Researcher: The target is the HTH La-type RNA-binding domain of Arabidopsis thaliana La-related protein 1C: HYQDPPLHMKLHKQIQYYFSDENLITDIYLRGFMNNEGFVPLRVVAGFKKVAELTDNIQQIVEALQNSPHVEVQGDFIRKRDNWQNWVLR

The starting antibody Fv, numbered sequentially along each chain, is: VH: EVQLVQSGAEVKKPGSSVKVSCKASGGSFNRYWISWVRQAPGQGLEWMGVIFPILGYTNYAQKFQGRVTITADESTSTAYMELSSLRSEDTAVYYCARLDLDEGGSMLTYWGQGTLVTVSS VL: NFMLTQPHSVSESPGKTVTISCTRSSGSIRIGLVQWYQQRPGSAPTTVIYEDSKRLSGVPDRFSGSIDSSSNSASLTISGLKTEDEADYYCQSYDHDEYLVVFGGGTKLTVL

Computed backbone of the complex, before any changes:
């Protein structure tokens, strides 16, 4: 009767949180891996504890974020969709 | 291409401190991290800590907490590693290693030439 | 924290192929981004492979890197061995959760 959320929903929620304004304000480490276009390698995000304990399969992460309105995945990279420029250091 | 040039070899007495510099030249306008890695004679590579110079963020290996300080001066593109309370076991070649994040998102490491620090009485 | 374990030494004849393993003790090798460094005696390390399998410009294509999820290991493979390949080889990965850099213990390659 009682059920845990499916894996894709857990991944979707957690990874969108990392790219939220709330997290990015203090997350020096994540922002340090942003290139000039705001993209972070997916494998950096996959290495965070709350993602790594759910999966080590990058394709599952890509599929979980397929229709996210908050982040976009391009190839092996991910960024915040809106206002990513505000978070790029320099 | 980034080039890293380190300060010259040093001979130190036990109980003193050493400060090694690492000056970067060349390269692109990418994000970068500077790690310090040492290698005792005949031994492997041992990571000491890292700095993200833009924000001054540092993280140190537990073994070196309290003895190592890593700093950077962005105006001179120079990072520094200071190791205090030196012991004979600290005799090693000390390397800086710079992790660059290029515009395509590639994460590539460049190495300095190494600085020999000898601790002897 | 995790450790990266490499064989202490490997040897093989010129023209042959050698594989150097790098096994991760906990957590997945797939997500740590594996680098391989070559260190000749008396010299600083230089990058050979980065991001698991990408060759640095100027590195001969007889050097290749790979990941094996079933053994939780990375491998550096050198084909067509030459005497100039004799060096110490280190794997390295990241612990993104602890914000650490982890090195393997190193492997001495002898070309007989």
């Amino acid at each position: 009767h009682y059920q845990d959320p499916p894996l894709h929903m857990k991944l979707h929620k957690q990874i969108q949180y990392y790219f939220s304004d709330e997290n990015l304000i203090t997350d020096i480490y994540l922002r340090g891996f942003m290139n000039n276009e705001g993209f972070v390698p997916l494998r950096v995000v996959a290495g965070f504890k709350k993602v790594a304990e759910l999966t080590d399969n990058i394709q599952q992460i890509v599929e979980a974020l397929q229709n996210s309105p908050h982040v976009e995945v391009q190839g092996d990279f991910i960024r915040k969709r809106d206002n990513w420029q505000n978070w790029v250091l320099r | 291409e980034v080039q890293l040039v380190q300060s010259g070899a040093e001979v130190k007495k036990p109980g003193s401190s050493v400060k090694v510099s690492c000056k970067a030249s060349g390269g692109s306008f990418n994000r970068y991290w500077i790690s310090w890695v040492r290698q005792a004679p005949g031994q492997g590579l041992e990571w000491m800590g890292v700095i993200f110079p833009i924000l001054g963020y540092t993280n140190y290996a537990q073994k070196f907490q309290g003895r190592v300080t890593i700093t950077a001066d962005e105006s001179t593109s120079t990072a520094y590693m200071e190791l205090s309370s030196l012991r004979s076991e600290d005799t090693a070649v000390y390397y800086c290693a710079r992790l660059d994040l290029d515009e395509g998102g590639s994460m590539l490491t460049y190495w300095g030439q190494g600085t020999l620090v000898t601790v002897s009485s | 924290n995790f450790m990266l374990t490499q064989p202490h030494s490997v040897s093989e004849s010129p023209g042959k192929t050698v594989t150097i393993s790098c096994t991760r003790s906990s957590g997945s090798i797939r997500i740590g981004l594996v680098q391989w460094y070559q260190q000749r005696p008396g010299s600083a390390p230089t990058t050979v492979i980065y991001e698991d399998s990408k060759r640095l410009s100027g590195v001969p294509d007889r050097f290749s890197g790979s990941i094996d999820s079933s053994s939780n290991s990375a491998s550096l493979t050198i084909s067509g061995l030459k005497t100039e390949d004799e060096a110490d080889y280190y794997c390295q990965s990241y612990d993104h959760d602890e914000y650490l850099v982890v090195f393997g213990g190193g492997t001495k390659l002898t070309v007989l």

Modeller: All structures and outcomes here are computed predictions, untested by experiment.

Researcher: The first trial changes heavy arginine 31 to glycine, light histidine 96 to tyrosine and light tyrosine 99 to lysine. Does it at least match the start?

Modeller: No, it is predicted to fall short. Neither design has a reliable pose, so contacts cannot explain why. The start remains the reference.

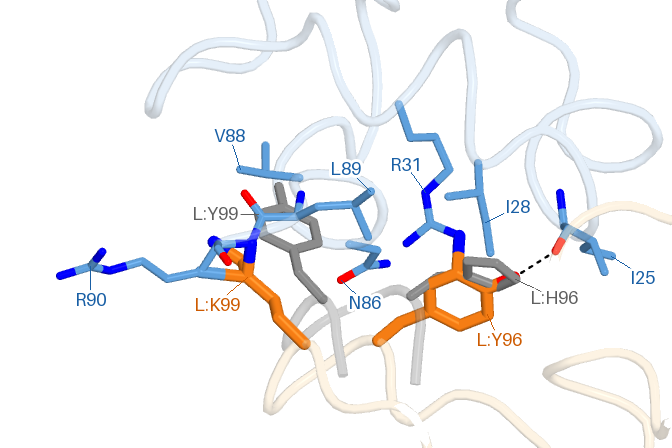
Light histidine 96 to tyrosine and tyrosine 99 to lysine (old side chains gray, overlaid on the new pose; new ones orange), with target Ile28, Arg31 and Leu89 in blue. Here and below, any dashes link polar atoms that lie close in one sampled model; the text goes by what most predictions agree on, which may be fewer bonds.

Researcher: Tighter or looser after heavy glycine 104 to proline and light tyrosine 99 to lysine?

Modeller: Predicted tighter, making this the reference. A credible pose appears, with light Lys99 against target Tyr29. Heavy Pro104 makes no lasting contact but may stiffen its loop. Neither edit earns sole credit.

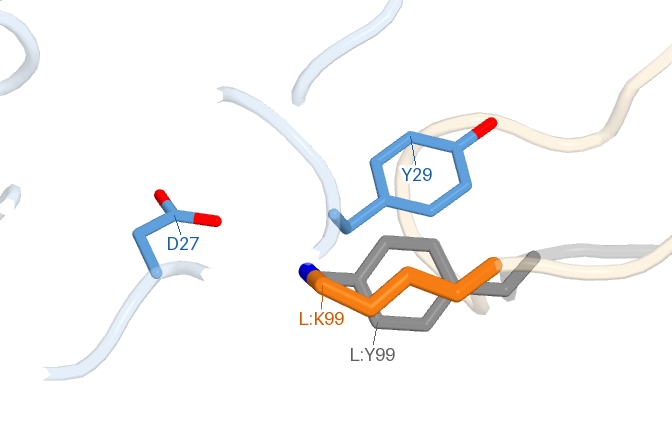
Light tyrosine 99 to lysine, with target Asp27 and Tyr29.

Researcher: Your verdict on light isoleucine 31 to threonine, valine 34 to isoleucine and histidine 96 to tyrosine?

Modeller: Much looser, as modelled. In the reference, light Ile31 rests on target Ala46 and Gly47, while light His96 hydrogen-bonds to target Tyr29 amid Phe33, Val44, Gly47 and Phe48. The variant has no dependable pose, leaving the cause unclear.

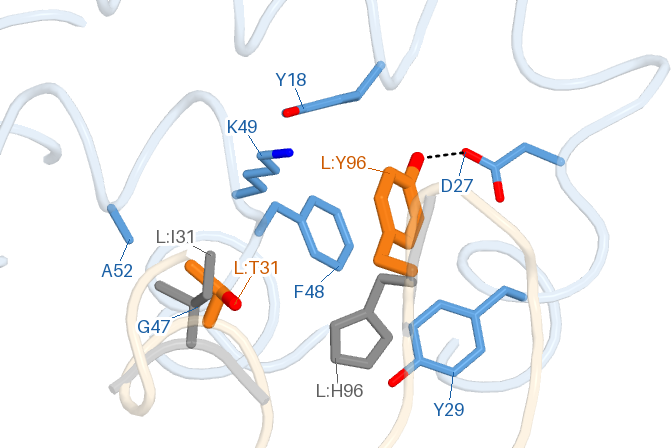
Light histidine 96 to tyrosine and isoleucine 31 to threonine, overlaid on the new pose, with target Tyr29, Gly47 and Phe48.

Researcher: Does heavy glutamate 103 to leucine with light histidine 96 to tyrosine match the reference?

Modeller: No, the prediction falls far short. Heavy Glu103 has no steady contact to lose, whereas light His96 occupies that aromatic patch. The new pose is too uncertain to interpret.

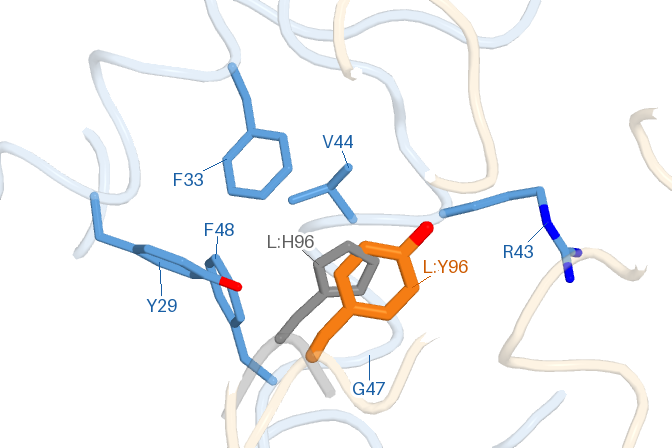
Light histidine 96 to tyrosine, with target Tyr29, Phe33 and Phe48.

Researcher: Tighter or looser after light serine 28 to lysine and aspartate 95 to valine?

Modeller: Predicted far looser. Light Ser28 hydrogen-bonds to target Asp56 and light Asp95 grazes target Tyr29; without them, no clear pose emerges. Lysine could complement aspartate's charge, but may be too long here.

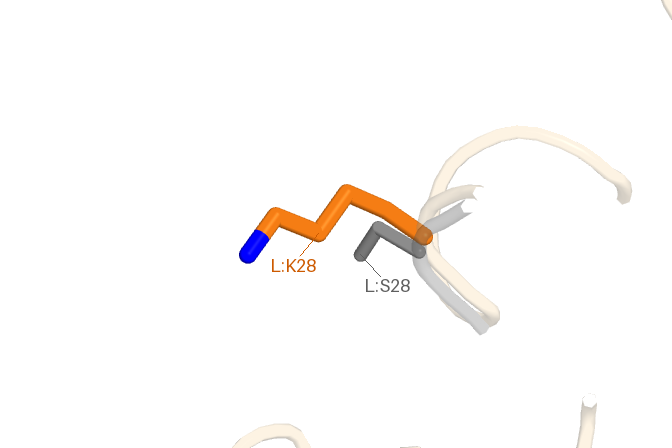
Light serine 28 to lysine, overlaid on the new pose, with no target residue near enough to draw.

Researcher: Your verdict on heavy aspartate 102 to tyrosine and light histidine 96 to tryptophan?

Modeller: Much looser in the prediction, with an unreliable pose. Tyrosine cannot keep heavy Asp102's salt bridge to target Arg90, and tryptophan may crowd the target patch around Phe33.

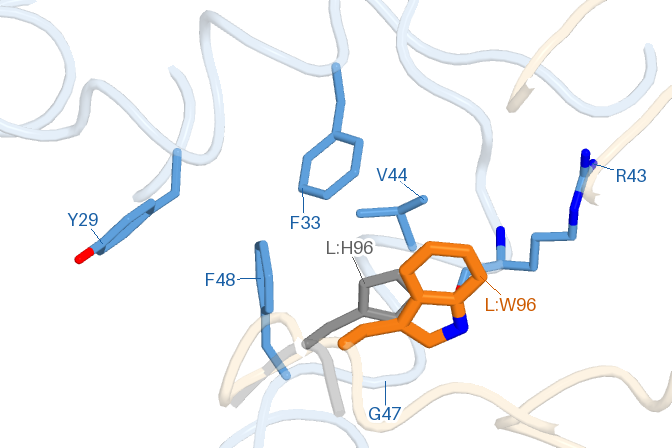
Light histidine 96 to tryptophan, with target Tyr29, Phe33 and Phe48.

Researcher: Take heavy phenylalanine 52 to methionine, heavy aspartate 102 to tryptophan and light lysine 99 to methionine. Is that as good as the reference?

Modeller: No, predicted binding is weaker. Both methionines keep their predecessors' contacts, and heavy Met52 adds target Gly32. Heavy Trp102 still meets target Asn35 but loses the Arg90 salt bridge, and heavy Leu101 leaves target Phe33. Those losses may outweigh the gains.

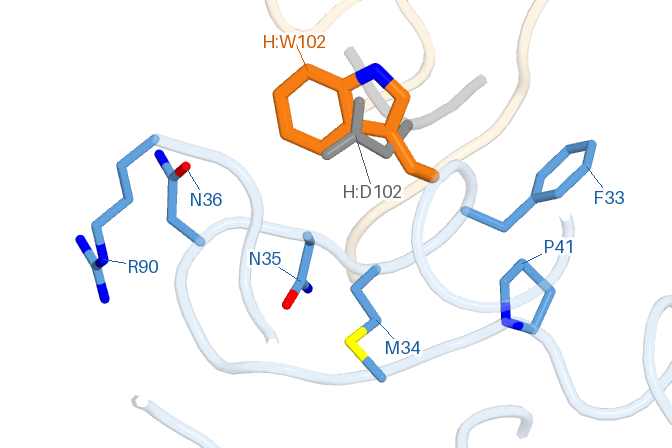
Heavy aspartate 102 to tryptophan, with target Asn35 and Arg90.

Researcher: Tighter or looser after light tyrosine 94 to histidine and histidine 96 to tyrosine?

Modeller: Neither, really, in the model, so the reference stays. Both positions lose touch with target Tyr29, including the hydrogen bond, though light Tyr96 keeps the rest of the patch. Heavy Trp33 and Tyr57 pick up that target tyrosine, perhaps compensating.

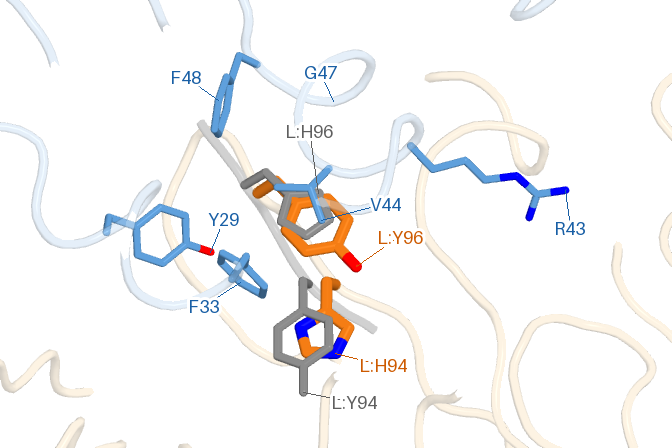
Light tyrosine 94 to histidine and histidine 96 to tyrosine, with target Tyr29, Phe33 and Val44.

Researcher: Your verdict on heavy phenylalanine 29 to leucine, light leucine 33 to phenylalanine and light histidine 96 to tyrosine?

Modeller: Predicted tighter, and all three enter the reference. Light Tyr96 gives up histidine's hydrogen bond but covers the same patch plus target Arg43. Light Phe33 lies against that arginine, as leucine does, and heavy position 29 stays off the interface. Light Tyr96 also appears in losing variants, so its company seems to matter.

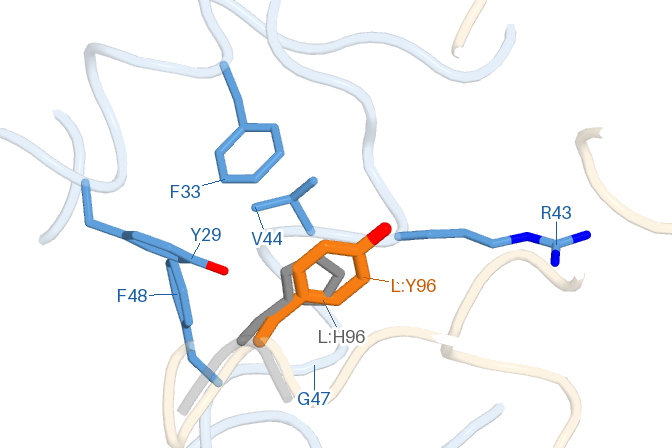
Light histidine 96 to tyrosine, with target Tyr29, Arg43 and Phe48.

Researcher: Does heavy arginine 31 to asparagine with light isoleucine 31 to tyrosine clear the new bar?

Modeller: No, it is predicted to miss widely, with no trustworthy pose. In the reference, heavy Arg31 hydrogen-bonds to target Asn36, and light Ile31 fits against target Ala46, Ala52 and Asp56, where a ring may fit poorly.

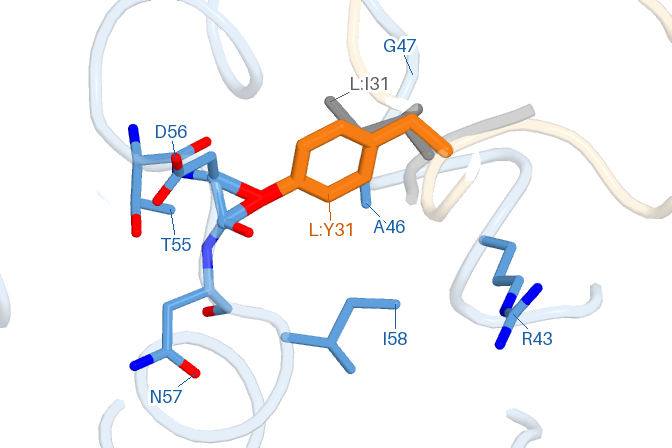
Light isoleucine 31 to tyrosine, with target Ala46 and Asp56.

Researcher: Tighter or looser after heavy methionine 107 to alanine and light leucine 100 to alanine?

Modeller: Looser, as computed. Heavy position 107 loses its glancing contact with target Phe33 and Pro41; light position 100 has no steady contact either way. Heavy Arg31 also changes partners, suggesting the larger side chains support the loops.

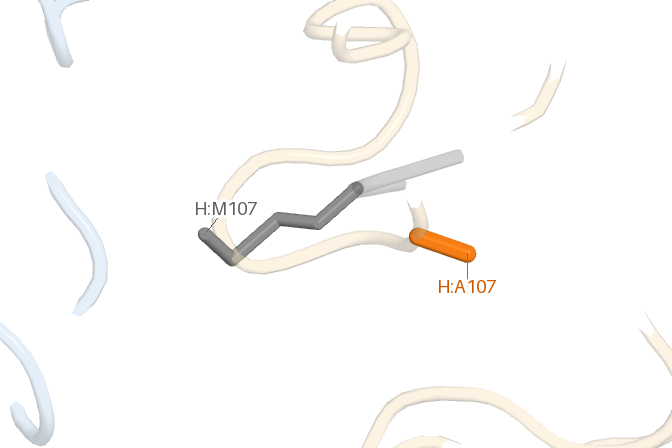
Heavy methionine 107 to alanine, overlaid on the new pose, with no target residue near enough to draw.

Researcher: Your verdict on heavy arginine 31 to asparagine and leucine 55 to phenylalanine?

Modeller: Probably looser, by the prediction. Heavy Asn31 replaces a close approach of like charges at target Arg90 with a backbone hydrogen bond, and heavy Phe55 keeps target Ile28 and Leu89. However, light Arg30 loses its salt bridge to target Asp56, which may cost more.

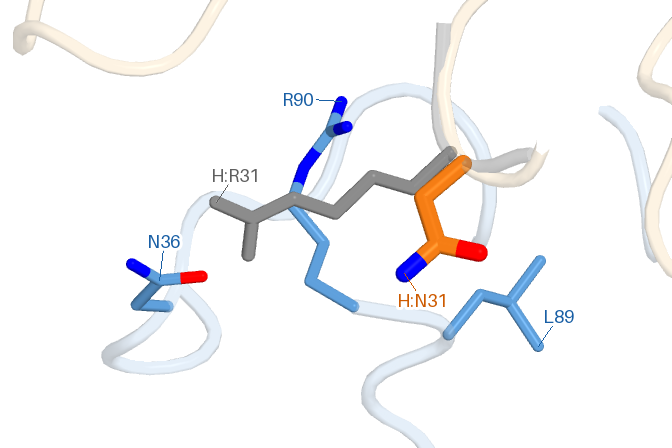
Heavy arginine 31 to asparagine, with target Asn36, Leu89 and Arg90.

Researcher: Does heavy arginine 31 to glycine with light glutamate 98 to lysine equal the reference?

Modeller: No, its modelled binding falls short. Glycine removes the like charge but also the hydrogen bond to target Asn36, and only brushes Leu89 and Arg90. Light position 98 makes no regular contact with either charge, so its role is unexplained.

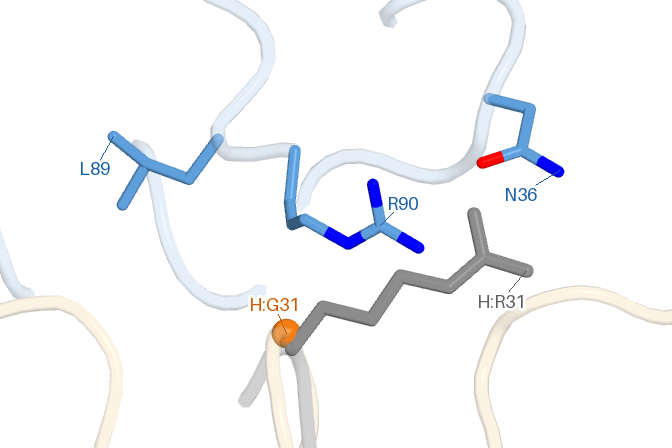
Heavy arginine 31 to glycine, with target Asn36, Leu89 and Arg90.

Researcher: Tighter or looser after heavy arginine 31 to asparagine and light tyrosine 94 to histidine?

Modeller: Predicted tighter, and this becomes the reference. Heavy Asn31 again meets target Arg90 with a backbone hydrogen bond and no repulsion, and light Ile31 gains a backbone hydrogen bond to target Arg43. Light position 94 stays off the target, but since the asparagine loses in other pairings, the histidine may help indirectly.

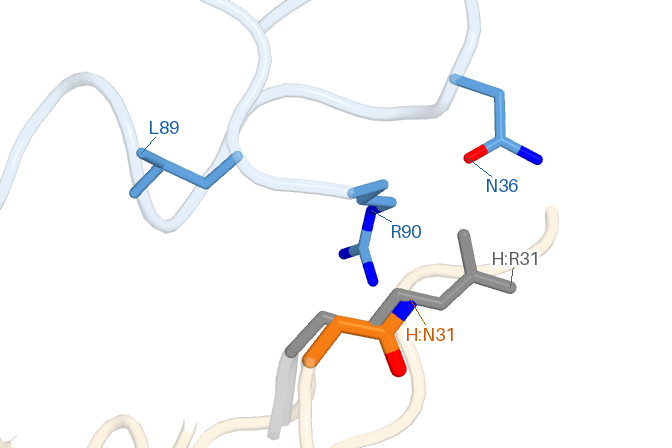
Heavy arginine 31 to asparagine, with target Asn36, Leu89 and Arg90.

Researcher: Your verdict on heavy isoleucine 54 to threonine and light isoleucine 31 to tyrosine?

Modeller: Far looser in the model. Light Tyr31 bonds to target Ala52's backbone but abandons Ala46 and Arg43, while light Ser28 loses its bond to target Asp56. Heavy position 54 has no stable contact before or after.

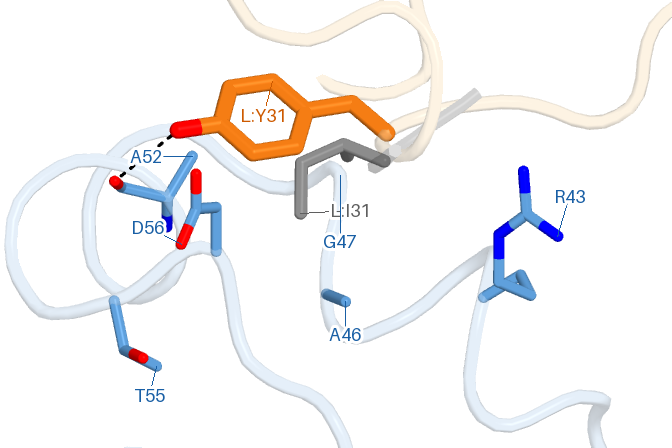
Light isoleucine 31 to tyrosine, with target Arg43, Ala46 and Ala52.

Researcher: Does heavy leucine 55 to phenylalanine with light isoleucine 31 to tyrosine clear the bar?

Modeller: No, it is predicted far below it. Heavy Phe55 keeps leucine's partners. Light Tyr31 bonds to the target backbone at Ala52 and Thr55, but again leaves Ala46 and Arg43, and light Ser28 leaves target Asp56. New hydrogen bonds apparently cannot repay disturbing this loop.

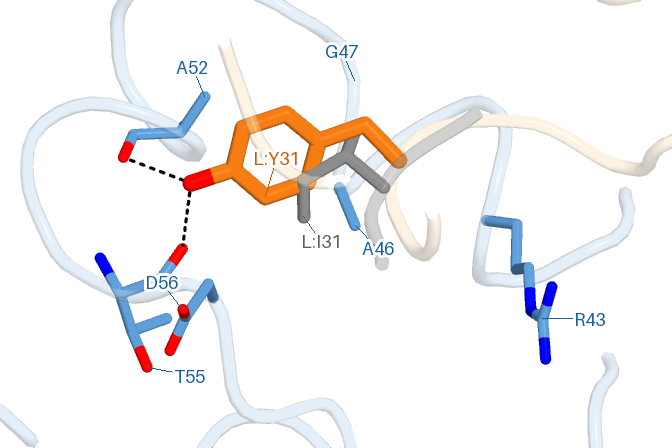
Light isoleucine 31 to tyrosine, with target Ala52, Thr55 and Asp56.

Researcher: Tighter or looser after heavy proline 104 to tyrosine and light phenylalanine 33 to tryptophan?

Modeller: Predicted looser. Heavy Pro104 by now rests on target Phe77, which tyrosine only skims. Light Trp33 keeps target Pro41 and Arg43, but light Ile31 loses its backbone bond to that arginine. Either enlargement could be responsible.

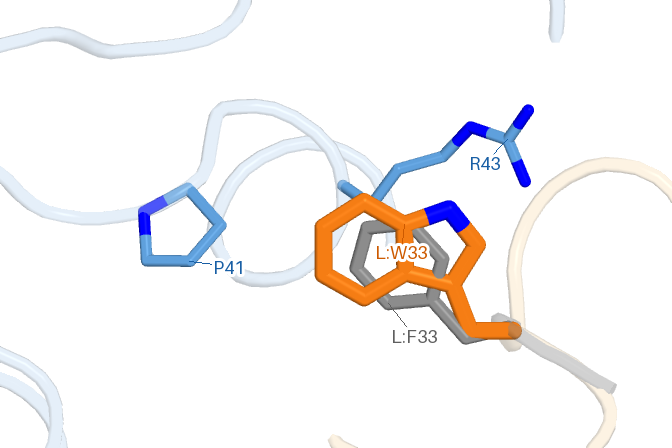
Light phenylalanine 33 to tryptophan, with target Pro41 and Arg43.

Researcher: Which design is best overall?

Modeller: The one carrying heavy Leu29, Asn31 and Pro104 with light Phe33, His94, Tyr96 and Lys99. It is predicted to bind far better than the start, with moderate confidence in the interface: VH: EVQLVQSGAEVKKPGSSVKVSCKASGGSLNNYWISWVRQAPGQGLEWMGVIFPILGYTNYAQKFQGRVTITADESTSTAYMELSSLRSEDTAVYYCARLDLDEPGSMLTYWGQGTLVTVSS VL: NFMLTQPHSVSESPGKTVTISCTRSSGSIRIGFVQWYQQRPGSAPTTVIYEDSKRLSGVPDRFSGSIDSSSNSASLTISGLKTEDEADYYCQSHDYDEKLVVFGGGTKLTVL

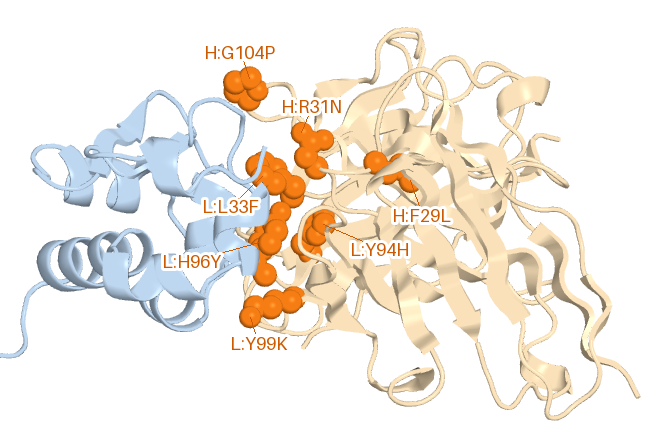
The final complex, target pale blue and binder pale orange, with side chains that differ from the start as orange spheres.

Researcher: What does this target want from a binder?

Modeller: The predictions favor aromatic packing around target Tyr29 and Phe33, supplied by light Tyr96 and heavy Trp33. Heavy Phe52, Leu55 and Tyr57 cover the target's hydrophobic Ile28 and Leu89, and compact heavy Pro104 meets target Phe77.

They also favor matched polar partners: light Ser28 and Arg30 for target Asp56, light Asp52 and the backbone of light residues 30 to 32 for target Arg43, and, when paired with light His94, neutral heavy Asn31 beside target Arg90.

They argue for keeping isoleucine at light 31, where every tyrosine variant fares far worse, and against lysine at light 28, tryptophan at light 96 and large aromatics at heavy 102. No edit appears alone, so these preferences remain inferences from combinations.